The binder covered a largely nonpolar surface on the 5'-3' exonuclease domain of a Streptomyces coelicolor 5'-3' exonuclease, comprising a loop rich in proline and glycine, one face of a helix and the C-terminal stretch. All structures and binding outcomes described here were computed, and none was measured.

Target sequence: GYADLALLRGDPSDGLPGVPGIGEKTAAKLLAEFGDLAGIQAAVDDPKARLTPTQRKRLTEAGPYLAVAPKVVRVAADVPLPD

Starting minibinder, 91 residues: SFRRLRRYVYTRIRRLIAIFEGDPATRKAARKVARQFRKDIRKAKSKKDVEKVFNKAMKKLKKLAKKLGIEAAVNYFEPFWKKQMQKLIAQ

Folding the sequences together gives this model.
């Protein structure tokens, strides 16, 4: 869904770096092919999956980020700033 | 602007603190960081003050990240947040 797209593509206003080399179009293609973020991460470990070597490298390096980022996005930060 | 920078820093740090508040191993320490951060961000009068508050909070939160084994994730976020923060300081 949108959350997976934002995690991959990045979202500067929400503090999400994204995965270098994966923009909106590439993120959408990966989600369409592999289903969701979990499917994309499983594809990284599958040598038969259609990922470029660069995509494979960048998704691997982003593993720690992708594991934690859903928690960062899901936590509401709507608490007003102190005066 | 100052207000935009302060909001950006507040949101980033507060969301990160919440992760550590959610884990019993770091909850007490995270609550202490949260109290100090709230005081510091309220007292900030300049963009430089906000930057100092960010760095102080991040130093403490990285220790908690090490304790939970998620230091790599925080190290992935931190340079991105610093880059955006520097852009807001320059405005």

Binder helices 1 and 4 lay against the target loop around G15 and the target helix around V68, while helices 1 and 2 met target L81 and P82, respectively. Each mutant was built on and compared with the current lead, initially the starting design. All substitutions were in the binder, and target residues are labelled as such.

## Mutant 1

R42V/W81Q lowered predicted affinity. On helix 2, V42 still touched target P82. On helix 4, Q81 kept the hydrogen bond to the backbone of target G15 but lost the tryptophan's packing there. The missing ring may have mattered, although the substitutions were not separated.

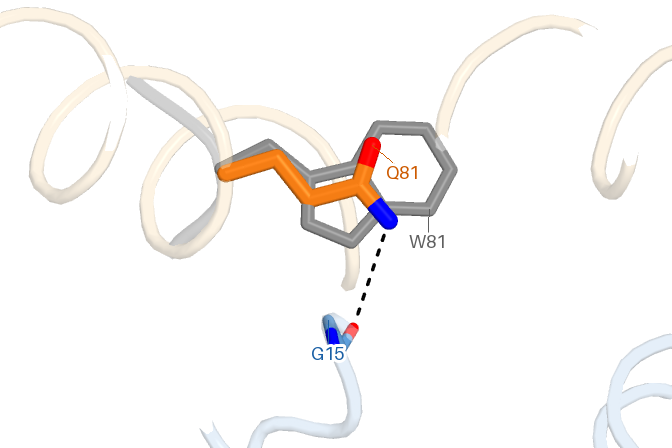
W81Q beside target G15, with the old side chain in gray, the new one in orange and the target in blue. Throughout, dashed lines are the polar contacts of just the one model drawn; a bond that most other predictions lack is treated as absent in the text.

## Mutant 2

Y8W/R12N was predicted to bind better and became the current lead. On helix 1, Y8 had only grazed the target loop, whereas W8 hydrogen-bonded to the backbone of target P12. N12 exchanged arginine's packing against target D14 and G15 for a hydrogen bond to the latter's backbone. Either donor could have helped by pairing with the exposed main chain.

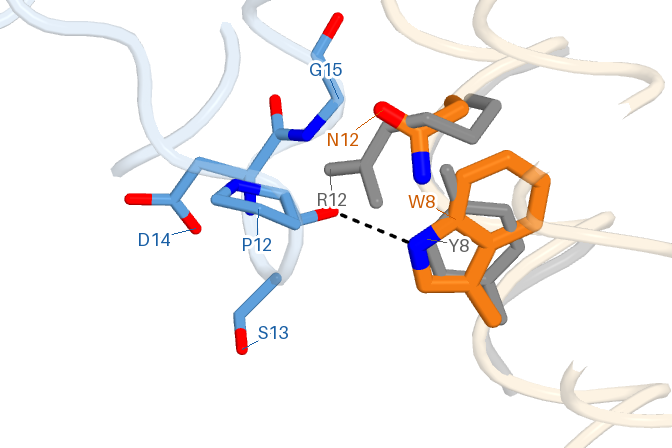
Y8W/R12N with target P12, S13, D14 and G15.

## Mutant 3

With F80L, the modelled interface deteriorated sharply. F80, on helix 4, had covered target P12, G15, L16 and P17, of which leucine retained only P17. The smaller, branched side chain probably could not span the loop as the flat ring had.

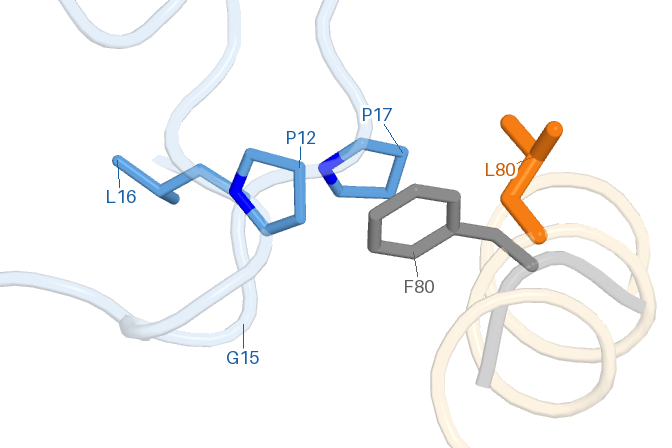
F80L with target P12, G15, L16 and P17.

## Mutant 4

F77M/W81F underperformed in silico. On helix 4, M77 stayed against target P17 and Y65 but lost target A69, while F81 rested on target G15 without a hydrogen bond, since phenylalanine lacks a side-chain donor. Either loss could have contributed.

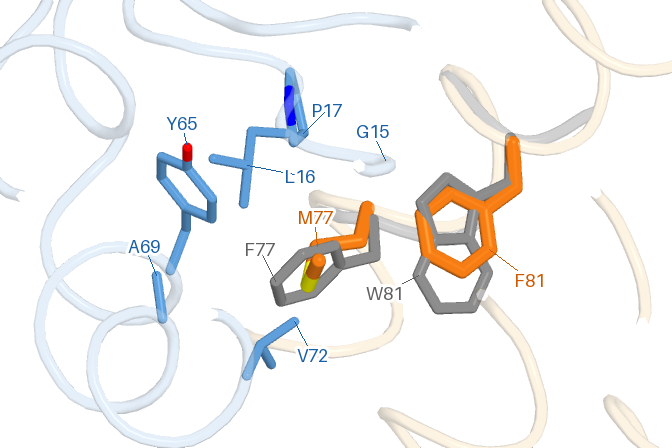
F77M/W81F with target G15, P17, Y65 and A69.

## Mutant 5

Predicted affinity was lower for R15N. The helix 1 arginine had formed a salt bridge with target D14 and leaned on target V72 and V75. The short, neutral asparagine hardly reached the surface, suggesting that charge, length or both were useful.

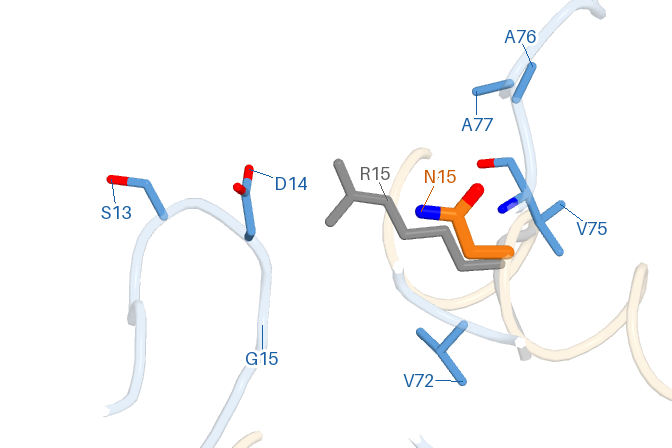
R15N with target D14, V72, V75 and A77.

## Mutant 6

F77N/F80Y was predicted to bind far worse. The binder could not be placed reliably, so no new contacts could be assigned. A polar asparagine may have been ill suited to target P17, Y65 and A69, but the hydroxyl added at position 80 could also have interfered.

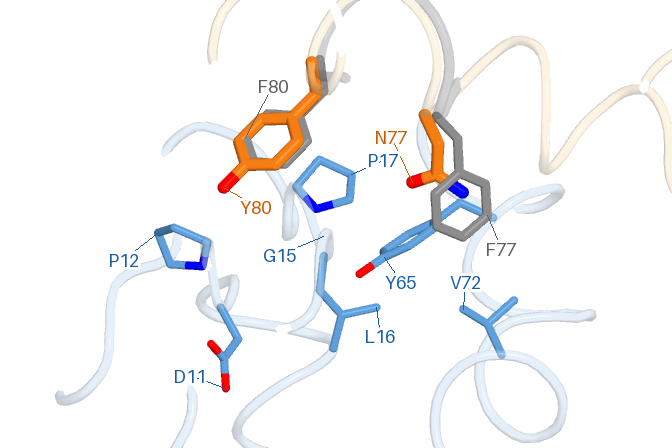
F77N/F80Y with target P12, G15, P17 and Y65.

## Mutant 7

W8Y/N12R/Y76F underperformed by a wide margin in silico. The helix 1 reversions removed the hydrogen bonds to target P12 and G15, although R12 formed one to the backbone of target D14. On helix 4, F76 preserved packing against target P17, A62 and Y65 but, lacking the hydroxyl, lost the bond to the backbone of target G18. Poorer anchoring to the loop was a plausible cause, with no single substitution isolated.

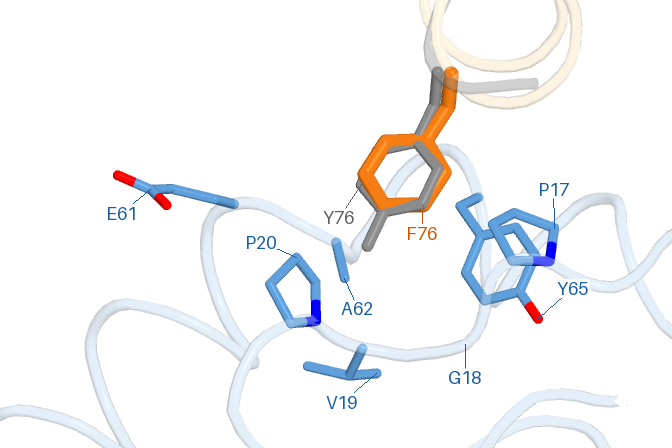
Y76F with target P17, G18, A62 and Y65.

## Mutant 8

T11I/N12L/R27E gave much lower predicted affinity. Positions 11 (helix 1) and 27 (helix 2) had no persistent target contact before or after, while leucine could not replace the hydrogen bond from N12 to target G15. That loss was the most visible explanation, though indirect effects of the other substitutions remained possible.

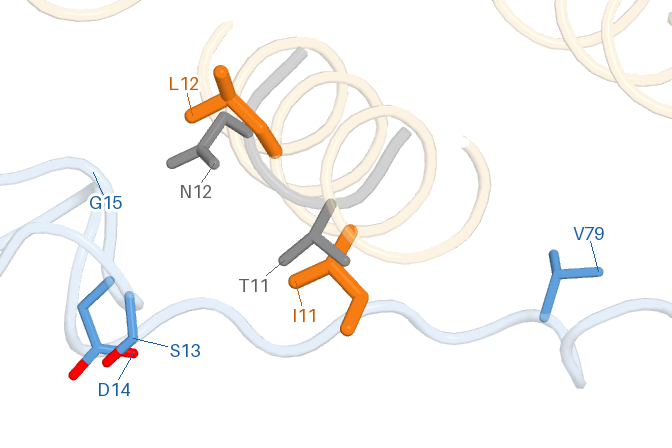
T11I/N12L with target S13, D14, G15 and V79.

## Mutant 9

Y10L/I19M/F80S left predicted affinity about the same and was not retained. On helix 1, L10 lost tyrosine's contacts with target V79 and L81, while M19 reached target V68 in addition to K71 and V72. S80 kept only target P17. The binder also shifted, bonding W8 to the backbone of target S13 and pairing R15 with target D83, which may have offset the missing rings.

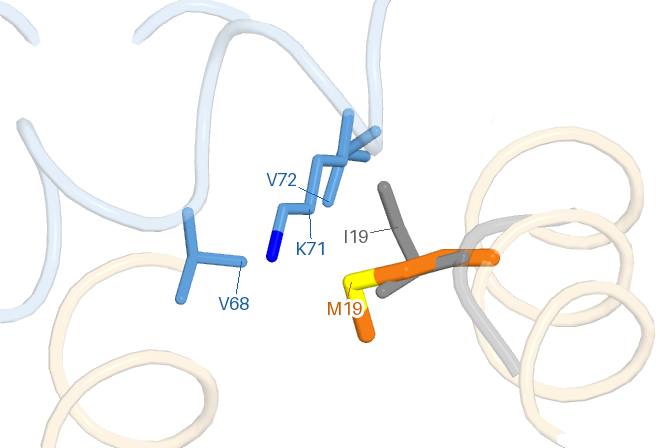
I19M with target V68, K71 and V72.

## Mutant 10

The modelled interface improved slightly with G22Q/A72K, and both substitutions were carried forward. Q22, on helix 1, brushed target V75, where glycine had made no lasting contact. K72, on helix 4, touched target P64 as alanine had. These contacts did not clearly explain the gain.

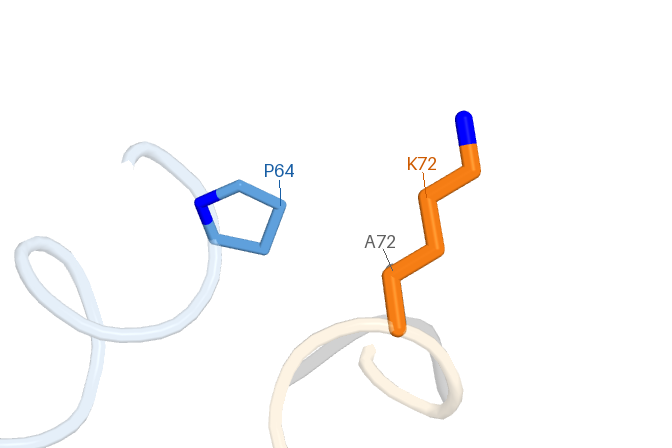
A72K beside target P64.

## Mutant 11

W81N was predicted to bind worse. Asparagine scarcely reached target G15, losing both the packing and the backbone hydrogen bond. Together with the earlier glutamine and phenylalanine variants, this suggested that tryptophan suited the site by combining a broad ring with a donor.

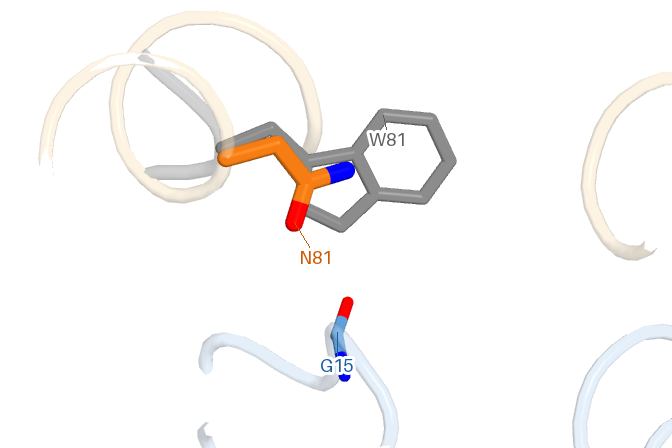
W81N beside target G15.

## Mutant 12

F80M underperformed the current lead in silico. Methionine still contacted target P12, G15, L16 and P17, although the salt bridge between R15 and target D14 disappeared elsewhere. A flexible chain may have fitted the loop less snugly than a rigid ring.

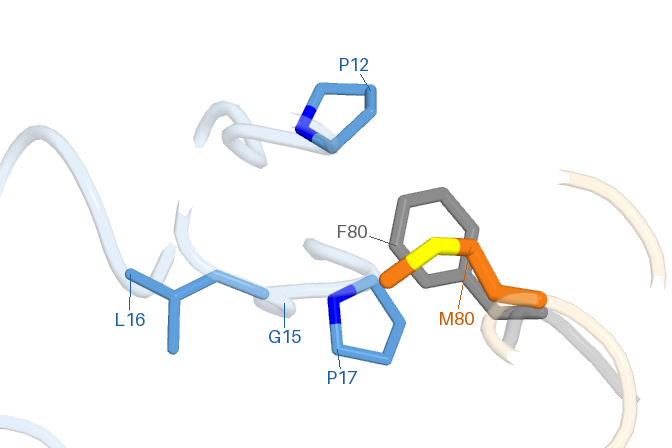
F80M with target P12, G15, L16 and P17.

## Mutant 13

The modelled interface deteriorated with F77V. Like methionine earlier, valine kept target P17 and Y65 but lost target A69. Phenylalanine probably filled the space between the target's loop and helix more completely.

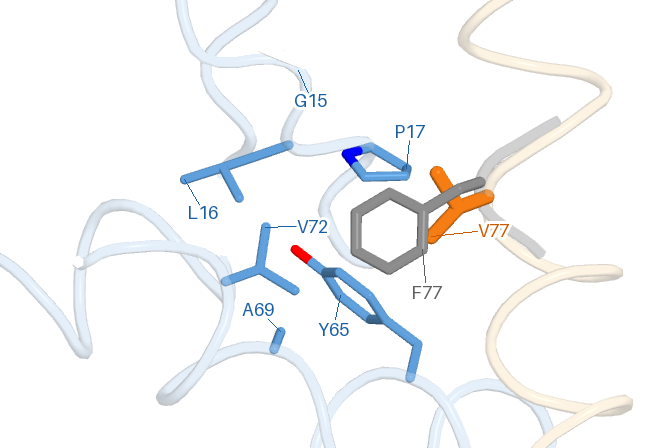
F77V with target P17, Y65 and A69.

## Mutant 14

Predicted affinity was essentially unchanged by W8F, so W8 stayed. Phenylalanine gave up the hydrogen bond to target P12 and the contact with target S13, settling against target G15 instead. The bond from W8 thus appeared replaceable.

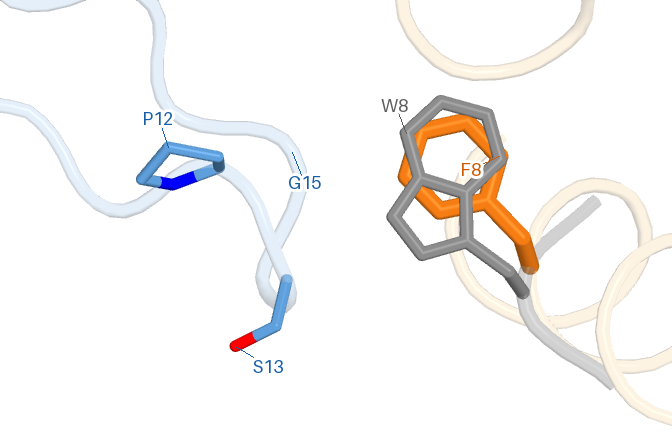
W8F with target P12, S13 and G15.

## Mutant 15

I41Y/R42Y/F77Y was predicted to bind slightly worse. On helix 2, Y41 lay against target L81 and P82, where isoleucine had made only glancing contact, and Y42 kept target P82. Y77 retained phenylalanine's partners, but R15 lost its salt bridge to target D14. That loss, or a hydroxyl in nonpolar surroundings, may have outweighed the added packing.

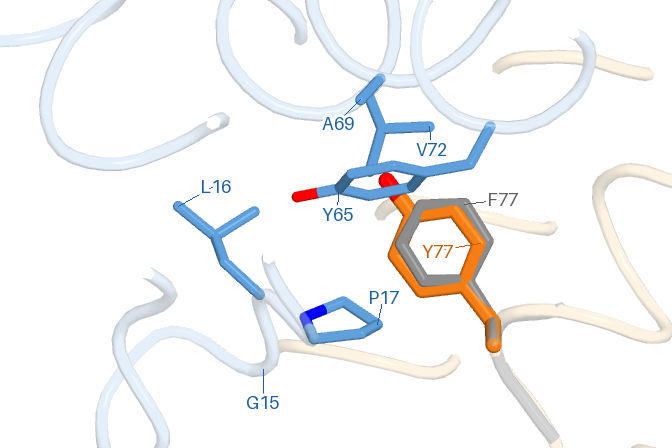
F77Y with target P17, Y65 and A69.

## Mutant 16

I19F narrowly outperformed the current lead in silico and replaced it. The ring kept target K71 and V72 and added target V68, while R15 lost contact with target V72. The larger side chain probably covered this face of the target helix more fully.

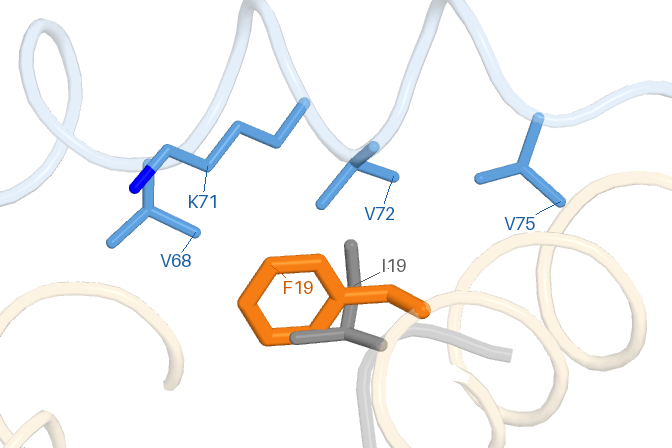
I19F with target V68, K71 and V72.

## Mutant 17

Predicted affinity was slightly higher for I13V/K43N/Y76W, which became the current lead. Positions 13 (helix 1) and 43 (helix 2) remained without stable target contacts. W76 preserved tyrosine's packing and its hydrogen bond to target G18 while extending to target P20 and E61. The larger ring was the likeliest contributor, although it was not tested alone.

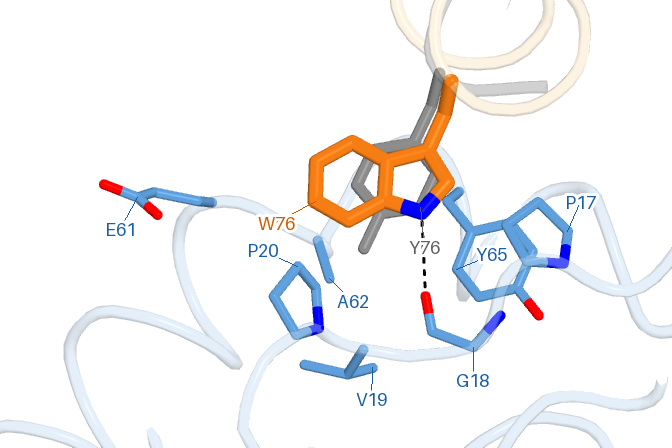
Y76W with target P17, G18, P20, E61 and Y65.

## Mutant 18

With W76L/W81L, the modelled interface deteriorated severely. Leucine at position 76 retained only target Y65, and leucine at position 81 still touched target G15. Neither could donate a side-chain hydrogen bond, so the links to the backbone of target G18 and G15 disappeared, probably compounding the lost packing.

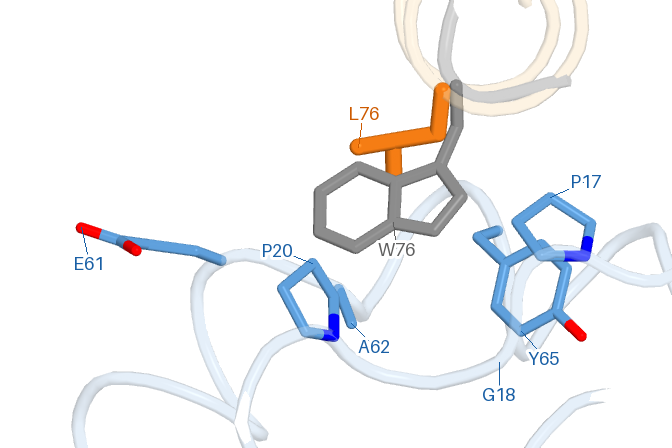
W76L with target P17, G18, P20 and Y65.

## Final design and target preferences

Mutant 17 was the best design overall. It carried Y8W/R12N/I13V/I19F/G22Q/K43N/A72K/Y76W and was predicted to bind far better than the starting design, with a confidently modelled interface.

Final sequence: SFRRLRRWVYTNVRRLIAFFEQDPATRKAARKVARQFRKDIRNAKSKKDVEKVFNKAMKKLKKLAKKLGIEKAVNWFEPFWKKQMQKLIAQ

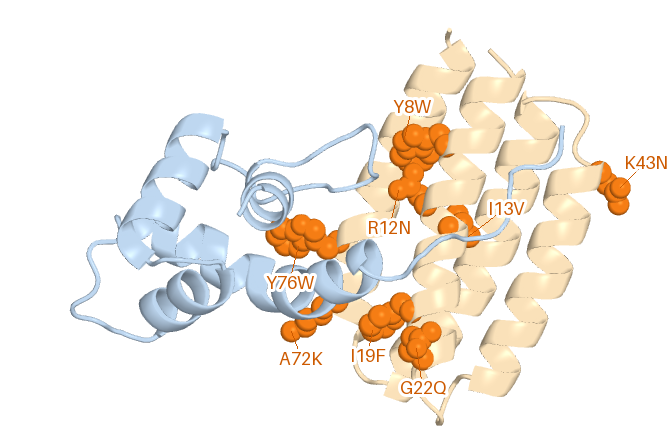
The final complex, with the target in pale blue, the binder in pale orange and side chains that differ from the start as orange spheres.

The predictions favored aromatic packing combined with hydrogen bonds to the backbone of the target loop from P12 to G18. On helix 4, this meant rings bearing a donor at positions 76 and 81, with tryptophan at both, and phenylalanine at positions 77 and 80. On helix 1, they favored N12 as a donor to target G15, a long, positive side chain at position 15 and a large hydrophobic one at position 19, facing target V68, K71 and V72. Position 8 accepted either tryptophan or phenylalanine.

The predictions generally disfavored replacing the helix 4 rings with aliphatic or small polar side chains, although F80S was tolerated alongside other substitutions in a shifted pose. Mutants that removed the donor at position 12, 76 or 81 all underperformed in silico, and new contacts with the target's C-terminal stretch seldom made up for losses at the loop.